Student: The target is an NRDE family protein from Profundicola chukchiensis: MCILSIIRTDNKFTLTHNRDEDVARITSQTLITKEINNQLATFPMDIQSQGTWILTSSTWSTAILNGGFKLHQRKPSYKHSRGLFPYMLLAYENAPEYVESLDLNKIEPFTQVMYNHKTKELHRLVWDGIEKHLSEIQDDVFVISSSTLYDREEKKSHESAIKALKSPSSDELARLHKGLSWSHNPDIPMLKTTSQVQIIANNENKSMKFTKFVND

The starting design is a 94-residue minibinder: MKTKLEQAEELLAEAEKLIDTDPAEAFRYLVKAFRVALQVMGESGPTDELEEILDRLIKNARKARRKAPDLREEYKEFARELQDAFFEMIILQN

Folding the sequences together gives this model.
């Protein structure tokens, strides 16, 4: 579950991701760097699933959010963790071929954003449990929030807050995102914003910053 | 005497030789190489060599699909099998 923003200019890409999760869920303490499909990938690891929710490589920056367009009813079991699909993307050079090749039968609904650093194209996959929906995102400021946690008005509020920033620095973005933290759902008392990741890329450099907000 | 890993590598290398000129035949070699690679994974578990073979199978299957559109349905089934094997490899190695 998350709030995610992507801000693009001619020379800079900034992805900021707030992760909302059960505080008991274990993640890696630091970023992992590993070669997968002949690409050096950097990501935090979800220890239980051995997957990730966000990854960067020479070709890709990608993140997943729980849920599709709308809240769904969870099934008793699913074939694979959604956190394995960021790894699968590394085998592909473009988002349309990746999405065409995926079998998502018996996979819980999710949303995936996929930025290609070589072409500068941004795509969104929505798996709604029935169909795959692929679109290219043309917006320079793109904001998405998990349908499994946030209602329509909350999502619009997040979008408006981020879009109100005028040419923000990565630090300004990080602080605004932290202020949108989820910590007050009485129906899910263990659910909090537990971490934030930023991917920052320009023509010369790329970096990932992983910040934990909740002590393990 | 050839090991199964060596057999999988030879079949994959043959597919790679054919991929640009006869992608449909290359695809048949990819399927054969994959069947042998699955036997190796079942007998000895995951290795760096099997991971590399699997990565090459995925890459070449996609290339064959681009070059031979008539493979659409066969590719979808093979891609599903490759996806399942890829996830199993990742989980077992972590």

How does it sit?

Tutor: All structures and binding effects here are computed predictions, not measurements. The binder's fourth helix lays Phe86, Phe87, Ile90 and Ile91 against a hydrophobic patch that includes target Leu84, Phe85, Tyr87 and Met88. Its third helix offers arginines to target Glu97 and Glu100. This design is our template, the running best against which each round is compared.

Student: Binder Glu51 grazes target Glu35, and Ile58 grazes target Met88, Ala91 and Tyr92. Would E51H+I58L lose grip?

Tutor: Yes, its predicted grip loosens sharply. His51 brushes target Asn37 and Leu58 rests against target Tyr92, but binder Phe86 leaves target Tyr87. The mutations may shift how the helices sit.

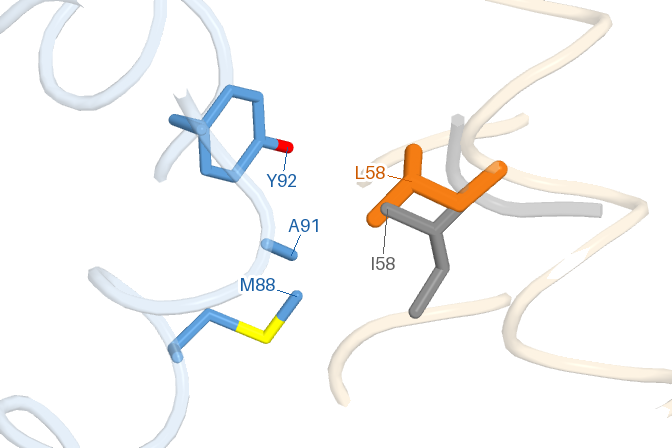
I58L beside target Met88, Ala91 and Tyr92, with the old side chain gray, the new one orange and target residues blue. The close-ups each come from a single predicted structure, whose polar contacts are dashed; some don't hold up in repeat predictions, and the text doesn't count them.

Student: Binder Leu50 has no steady contact, Asp55 meets target Asn37, Phe86 meets target Ile36, Asn37, Tyr87 and Met88, and Ile91 meets target Leu84. Does L50A+D55A+F86I+I91E make a weaker binder?

Tutor: Yes, much weaker in prediction, with no reliable placement. Losing a ring and putting an acid beside the hydrophobic patch could both contribute.

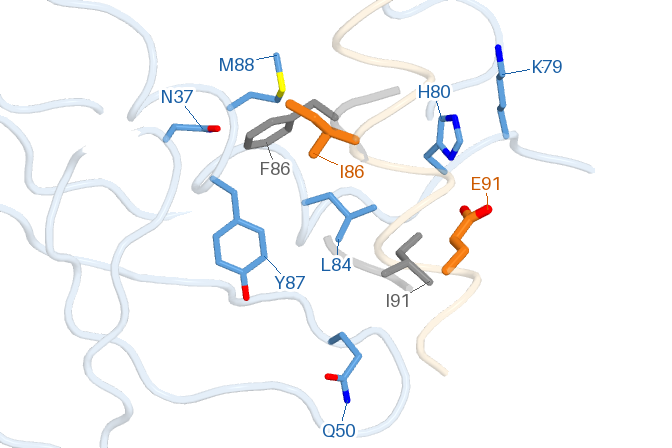
F86I+I91E near target Asn37, Leu84, Tyr87 and Met88.

Student: Binder Glu81 has no lasting contact, while Asn94 hydrogen-bonds to target Lys34 and touches target Gln50. Is E81K+N94Q positive, negative or null for affinity?

Tutor: Null, the predictions suggest, so the template stays. Lys81 also lacks a partner, and Gln94 only skims the target. The bond to target Lys34 seems dispensable.

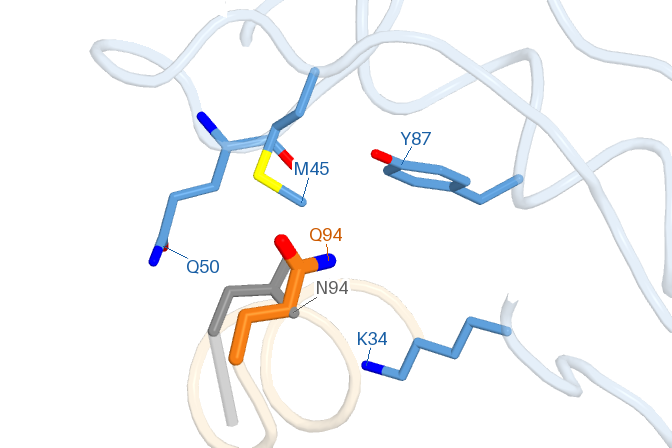
N94Q near target Lys34, Met45, Gln50 and Tyr87.

Student: Binder Arg66 forms a salt bridge with target Glu97, and Phe87 nestles among target His80, Leu84, Phe85 and Met88. Is R66M+F87W tolerated?

Tutor: No, much of the predicted affinity is lost, and no dependable pose emerges. Methionine cannot keep the salt bridge, and tryptophan may be too bulky.

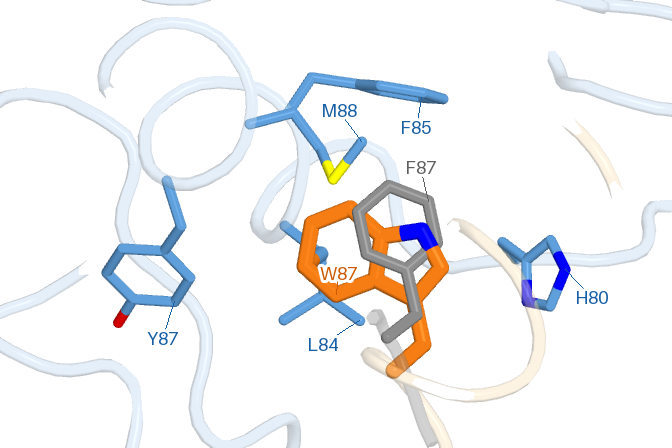
F87W among target His80, Leu84, Phe85 and Met88.

Student: Binder Ile58 lies near target Tyr92, and Tyr75 hydrogen-bonds to target Ser101. Is I58T+Y75H harmful or helpful?

Tutor: Very harmful to the modelled complex. Thr58 grazes target Tyr92, and His75 makes no steady contact. Binder Arg80 gains a salt bridge to target Asp103, but the third helix loses links to target Asn37, Ala91 and Glu100. Perhaps isoleucine helps seat that helix.

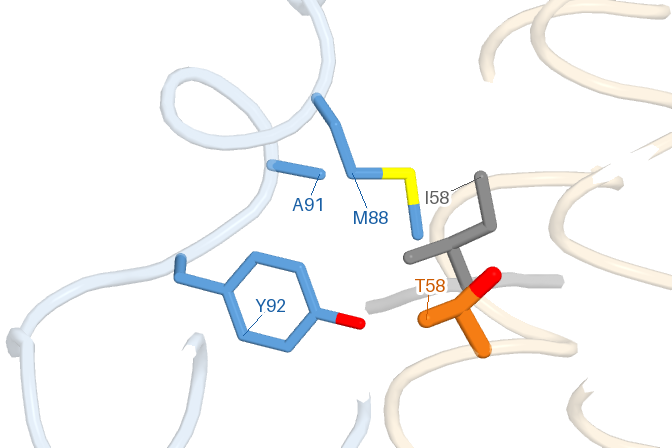
I58T beside target Met88, Ala91 and Tyr92.

Student: Binder Ile91 covers target Leu84, and Asn94 bonds to target Lys34. How would you categorise I91S+N94Q?

Tutor: Strongly affinity-reducing, as computed. Ser91 loses target Leu84, while Gln94 touches target Gln50. Since N94Q also appears in a neutral round, the short, polar serine is the likelier cause.

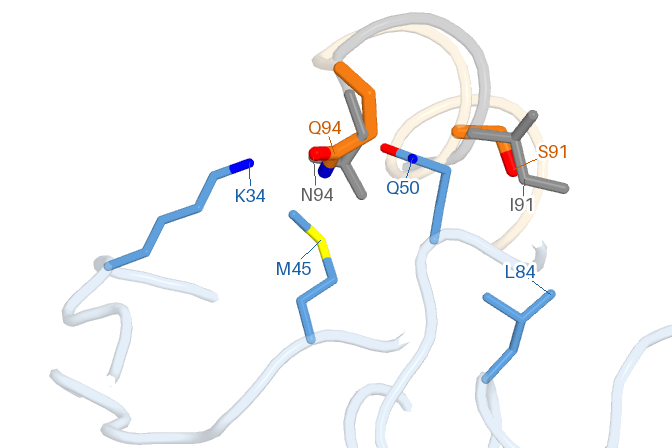
I91S+N94Q near target Lys34, Gln50 and Leu84.

Student: Binder Ala79 grazes target Ser101, Asp84 bonds to target Lys79 and His80, Phe87 sits on the patch, and Ile90 meets target Tyr87. Would A79I+D84E+F87G+I90N lose grip?

Tutor: Yes, the expected grip is far looser, and the placement is uncertain. Glycine and asparagine remove much nonpolar surface, and glycine may also destabilise the helix.

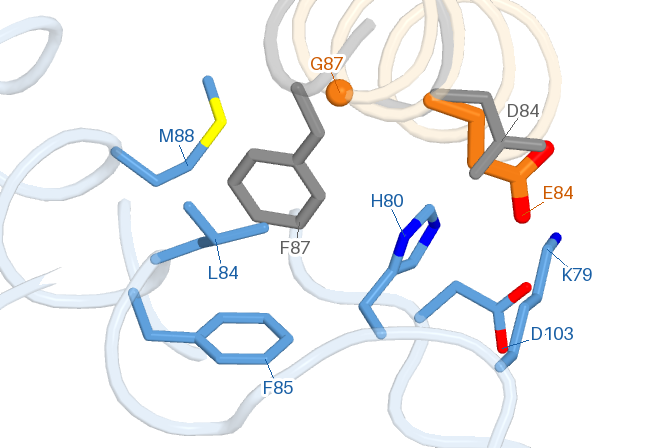
D84E+F87G laid onto the template's pose, near target Lys79, His80 and Phe85.

Student: Binder Glu52 brushes target Asn38, and Tyr75 leans on target Ser101. Does E52R+Y75L weaken binding?

Tutor: Yes, predicted binding is far weaker, without a trustworthy pose. A charge is reversed and a hydroxyl removed, but these modest contacts don't explain so large a drop.

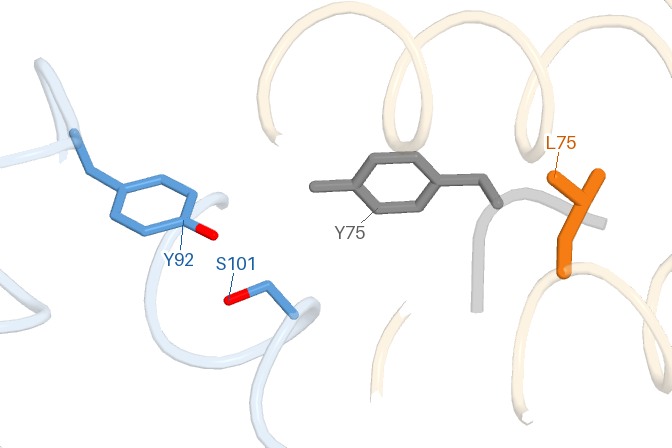
Y75L near target Tyr92 and Ser101.

Student: Binder Tyr75 meets target Ser101, Arg80 touches target Asp103 close to target Lys79, and Phe86 and Ile90 share target Tyr87. How do you rate Y75F+R80M+F86M+I90Q?

Tutor: Most likely very negative for predicted affinity. No convincing arrangement appears. Polar glutamine may suit the patch poorly, though the mutations cannot be separated.

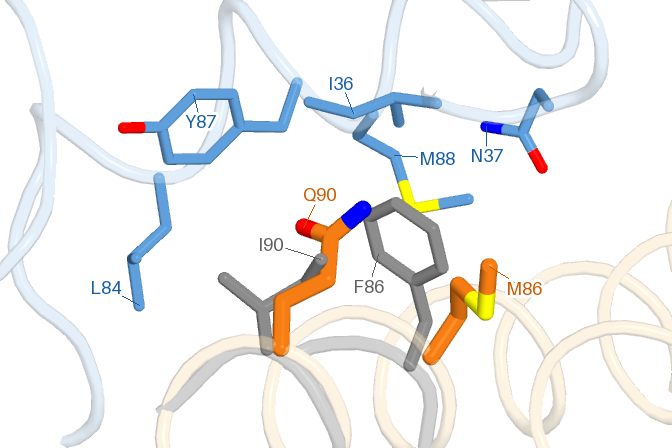
F86M+I90Q laid onto the template's pose, near target Ile36, Tyr87 and Met88.

Student: Binder Ala79 skims target Ser101, and Phe86 spans target Ile36, Asn37, Tyr87 and Met88. Is A79G+F86Y tolerated?

Tutor: No, computed affinity falls steeply. Tyr86 touches target Met88 and bonds to target Tyr87's backbone, but Gly79 has no steady contact, and binder Tyr75 and Gln83 lose target Ser101 and Met88, respectively. Glycine may loosen the fourth helix.

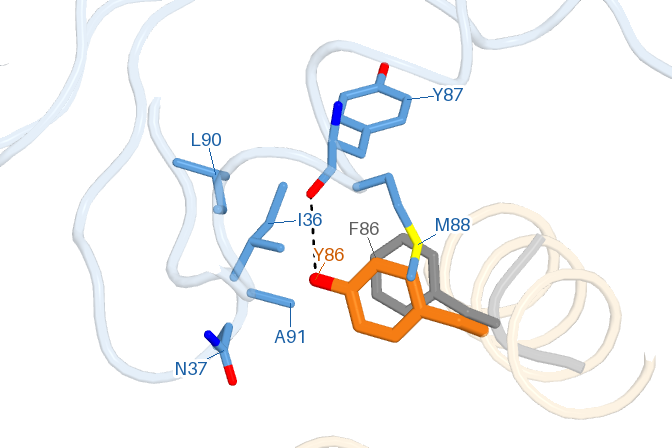
F86Y near target Ile36, Tyr87, Met88 and Ala91.

Student: Binder Arg62 and Arg65 pair with target Glu97 and Glu100, Gln83 bonds to target Asp103's backbone, and Phe86 lies on the patch. Is R62L+R65K+Q83D+F86W harmful or helpful?

Tutor: Predicted to be very harmful, leaving the pose unresolved. One possibility is that aspartate, shorter than glutamine and negative, sits badly near target Asp103.

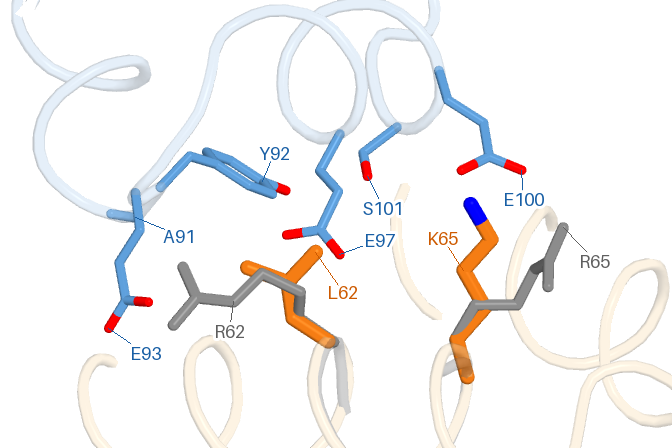
R62L+R65K laid onto the template's pose, near target Tyr92, Glu97 and Glu100.

Student: Binder Arg80 touches target Asp103 near positive target Lys79, and Ile91 covers target Leu84. Which category fits R80A+I91K?

Tutor: Affinity-enhancing in prediction, so both mutations enter the template. Ala80 still touches target Asp103, and Lys91 still covers target Leu84, presumably with its hydrocarbon stem. Relieving repulsion from target Lys79 is a plausible reason, though neither mutation is tested alone.

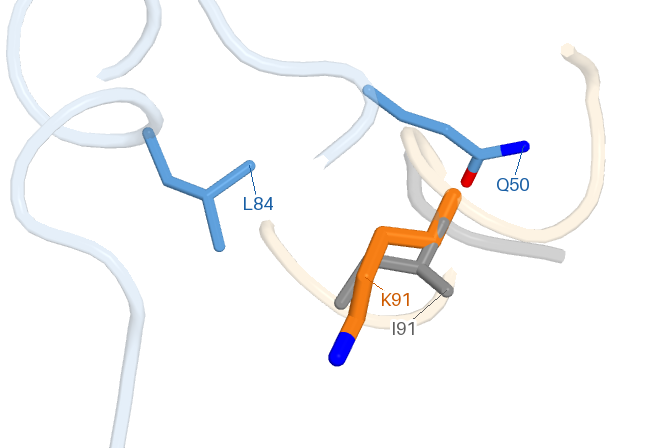
I91K beside target Gln50 and Leu84.

Student: Binder Lys59 brushes target Asn37, Arg62 engages target Ala91, Tyr92 and Glu97, Tyr75 meets target Ser101, and Phe87 covers the patch. Would K59R+R62L+Y75K+F87M lose grip?

Tutor: Yes, the modelled grip loosens greatly. Arg59 grazes target Asn38, Leu62 keeps target Ala91 and Tyr92, Lys75 finds no partner, and Met87 misses target Met88. Binder positions 62 and 65 both lose salt bridges, perhaps with too little new packing to compensate.

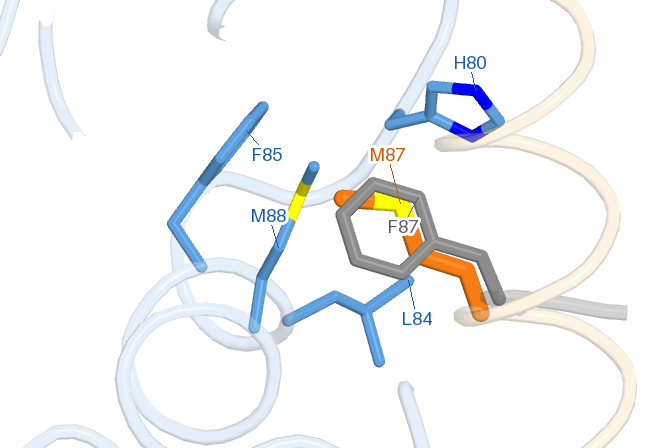
F87M among target His80, Leu84, Phe85 and Met88.

Student: Binder Ile58 lightly touches target Met88, Ala91 and Tyr92, and Tyr75 bonds to target Ser101. Is I58S+Y75F a weaker binder?

Tutor: Yes, it is predicted to be weaker. Ser58 only grazes target Tyr92, and Phe75 only grazes target Ser101. As in the I58T round, binder Asp55 leaves target Asn37, again suggesting that small polar residues at 58 seat the helix poorly.

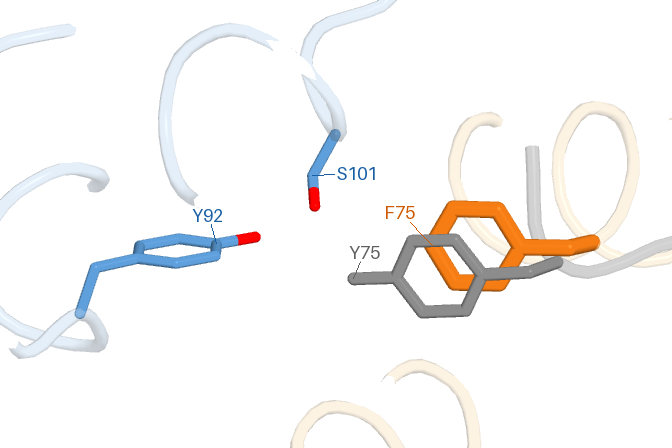
Y75F near target Tyr92 and Ser101.

Student: Binder Asp55 touches target Asn37, Arg65 pairs with target Glu100, Ala79 skims target Ser101, and Phe87 rests on the patch. How do you rate D55N+R65I+A79L+F87M?

Tutor: Strongly negative for expected affinity. Asn55 bonds to target Asn37 and Met87 keeps the patch, but Ile65 loses the salt bridge. Leu79 makes only glancing contacts, and binder Tyr75 and Ala80 lose theirs, possibly through crowding by leucine.

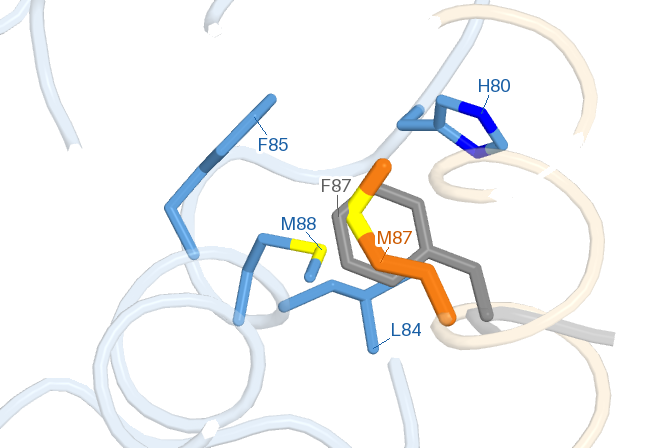
F87M beside target His80, Leu84, Phe85 and Met88.

Student: Binder Gln83 and Phe87 both touch target Met88, and Gln83 also bonds to target Asp103's backbone. Is Q83V+F87Y tolerated?

Tutor: No, predicted affinity drops heavily, with no credible pose. Valine's side chain cannot make that bond, and tyrosine may push a hydroxyl into nonpolar surroundings.

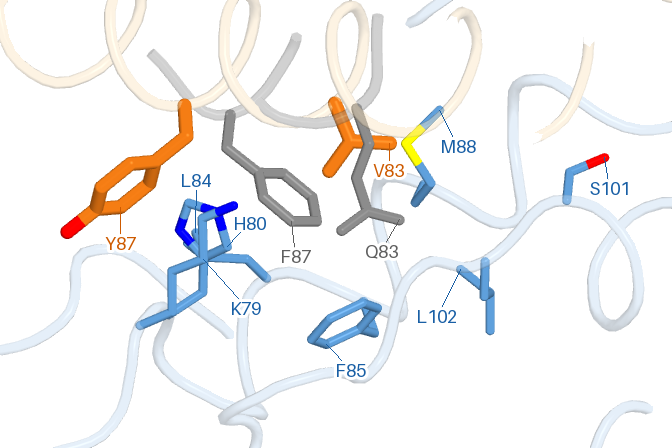
Q83V+F87Y laid onto the template's pose, near target His80, Phe85 and Met88.

Student: Binder Arg62 bonds to target Ala91 and Glu97, Tyr75 bonds to target Ser101, and Phe86 and Phe87 share target Met88. Is R62W+Y75H+F86Y+F87I harmful or helpful?

Tutor: Helpful to predicted binding, and all four enter the template. Trp62 spreads over target Tyr92, Glu97 and Glu100 and hydrogen-bonds to target Ser101, which His75 only brushes. Tyr86 meets target Met88 and Ala91, and Ile87 keeps phenylalanine's partners. Binder Glu51 gains a bond to target Asn37's backbone and Ile58 settles against target Tyr92, though Ile90 leaves target Ile36. Tryptophan's broad ring may compensate for the lost bonds, but no round isolates it.

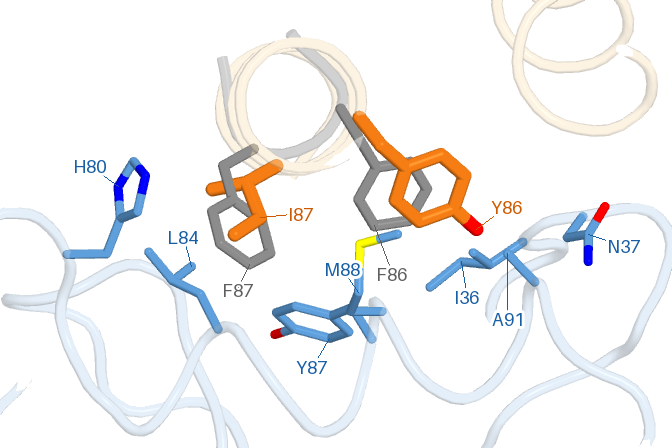
F86Y+F87I near target His80, Leu84, Met88 and Ala91.

Student: Which design is best overall?

Tutor: The one carrying R62W+Y75H+R80A+F86Y+F87I+I91K, with a confidently modelled interface and far better predicted binding than the start: MKTKLEQAEELLAEAEKLIDTDPAEAFRYLVKAFRVALQVMGESGPTDELEEILDRLIKNAWKARRKAPDLREEHKEFAAELQDAYIEMIKLQN

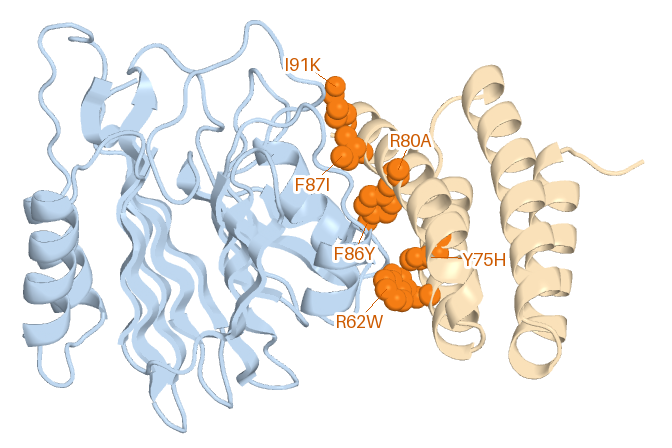
The final complex, with the target pale blue, the binder pale orange and side chains that differ from the start as orange spheres.

Student: What does this target want from a binder?

Tutor: The predictions favor nonpolar cover for target Leu84, Phe85, Tyr87 and Met88. On the binder, that means an aromatic ring at 86, isoleucine or phenylalanine at 87, isoleucine at 90, and isoleucine or lysine at 91. Around this core, they favor binder Trp62 and Ile58 against target Tyr92, alanines at 79 and 80, and the polar links of binder Arg65, Arg66, Gln83 and Asp84.

They disfavor designs with glycine in the fourth helix, small polar residues at 58 or 91, polar replacements at 90, or larger aromatics at 87. All of this is inferred from combined mutations, and context matters: Y75H and F86Y each appear in a much poorer design as well as in the best one.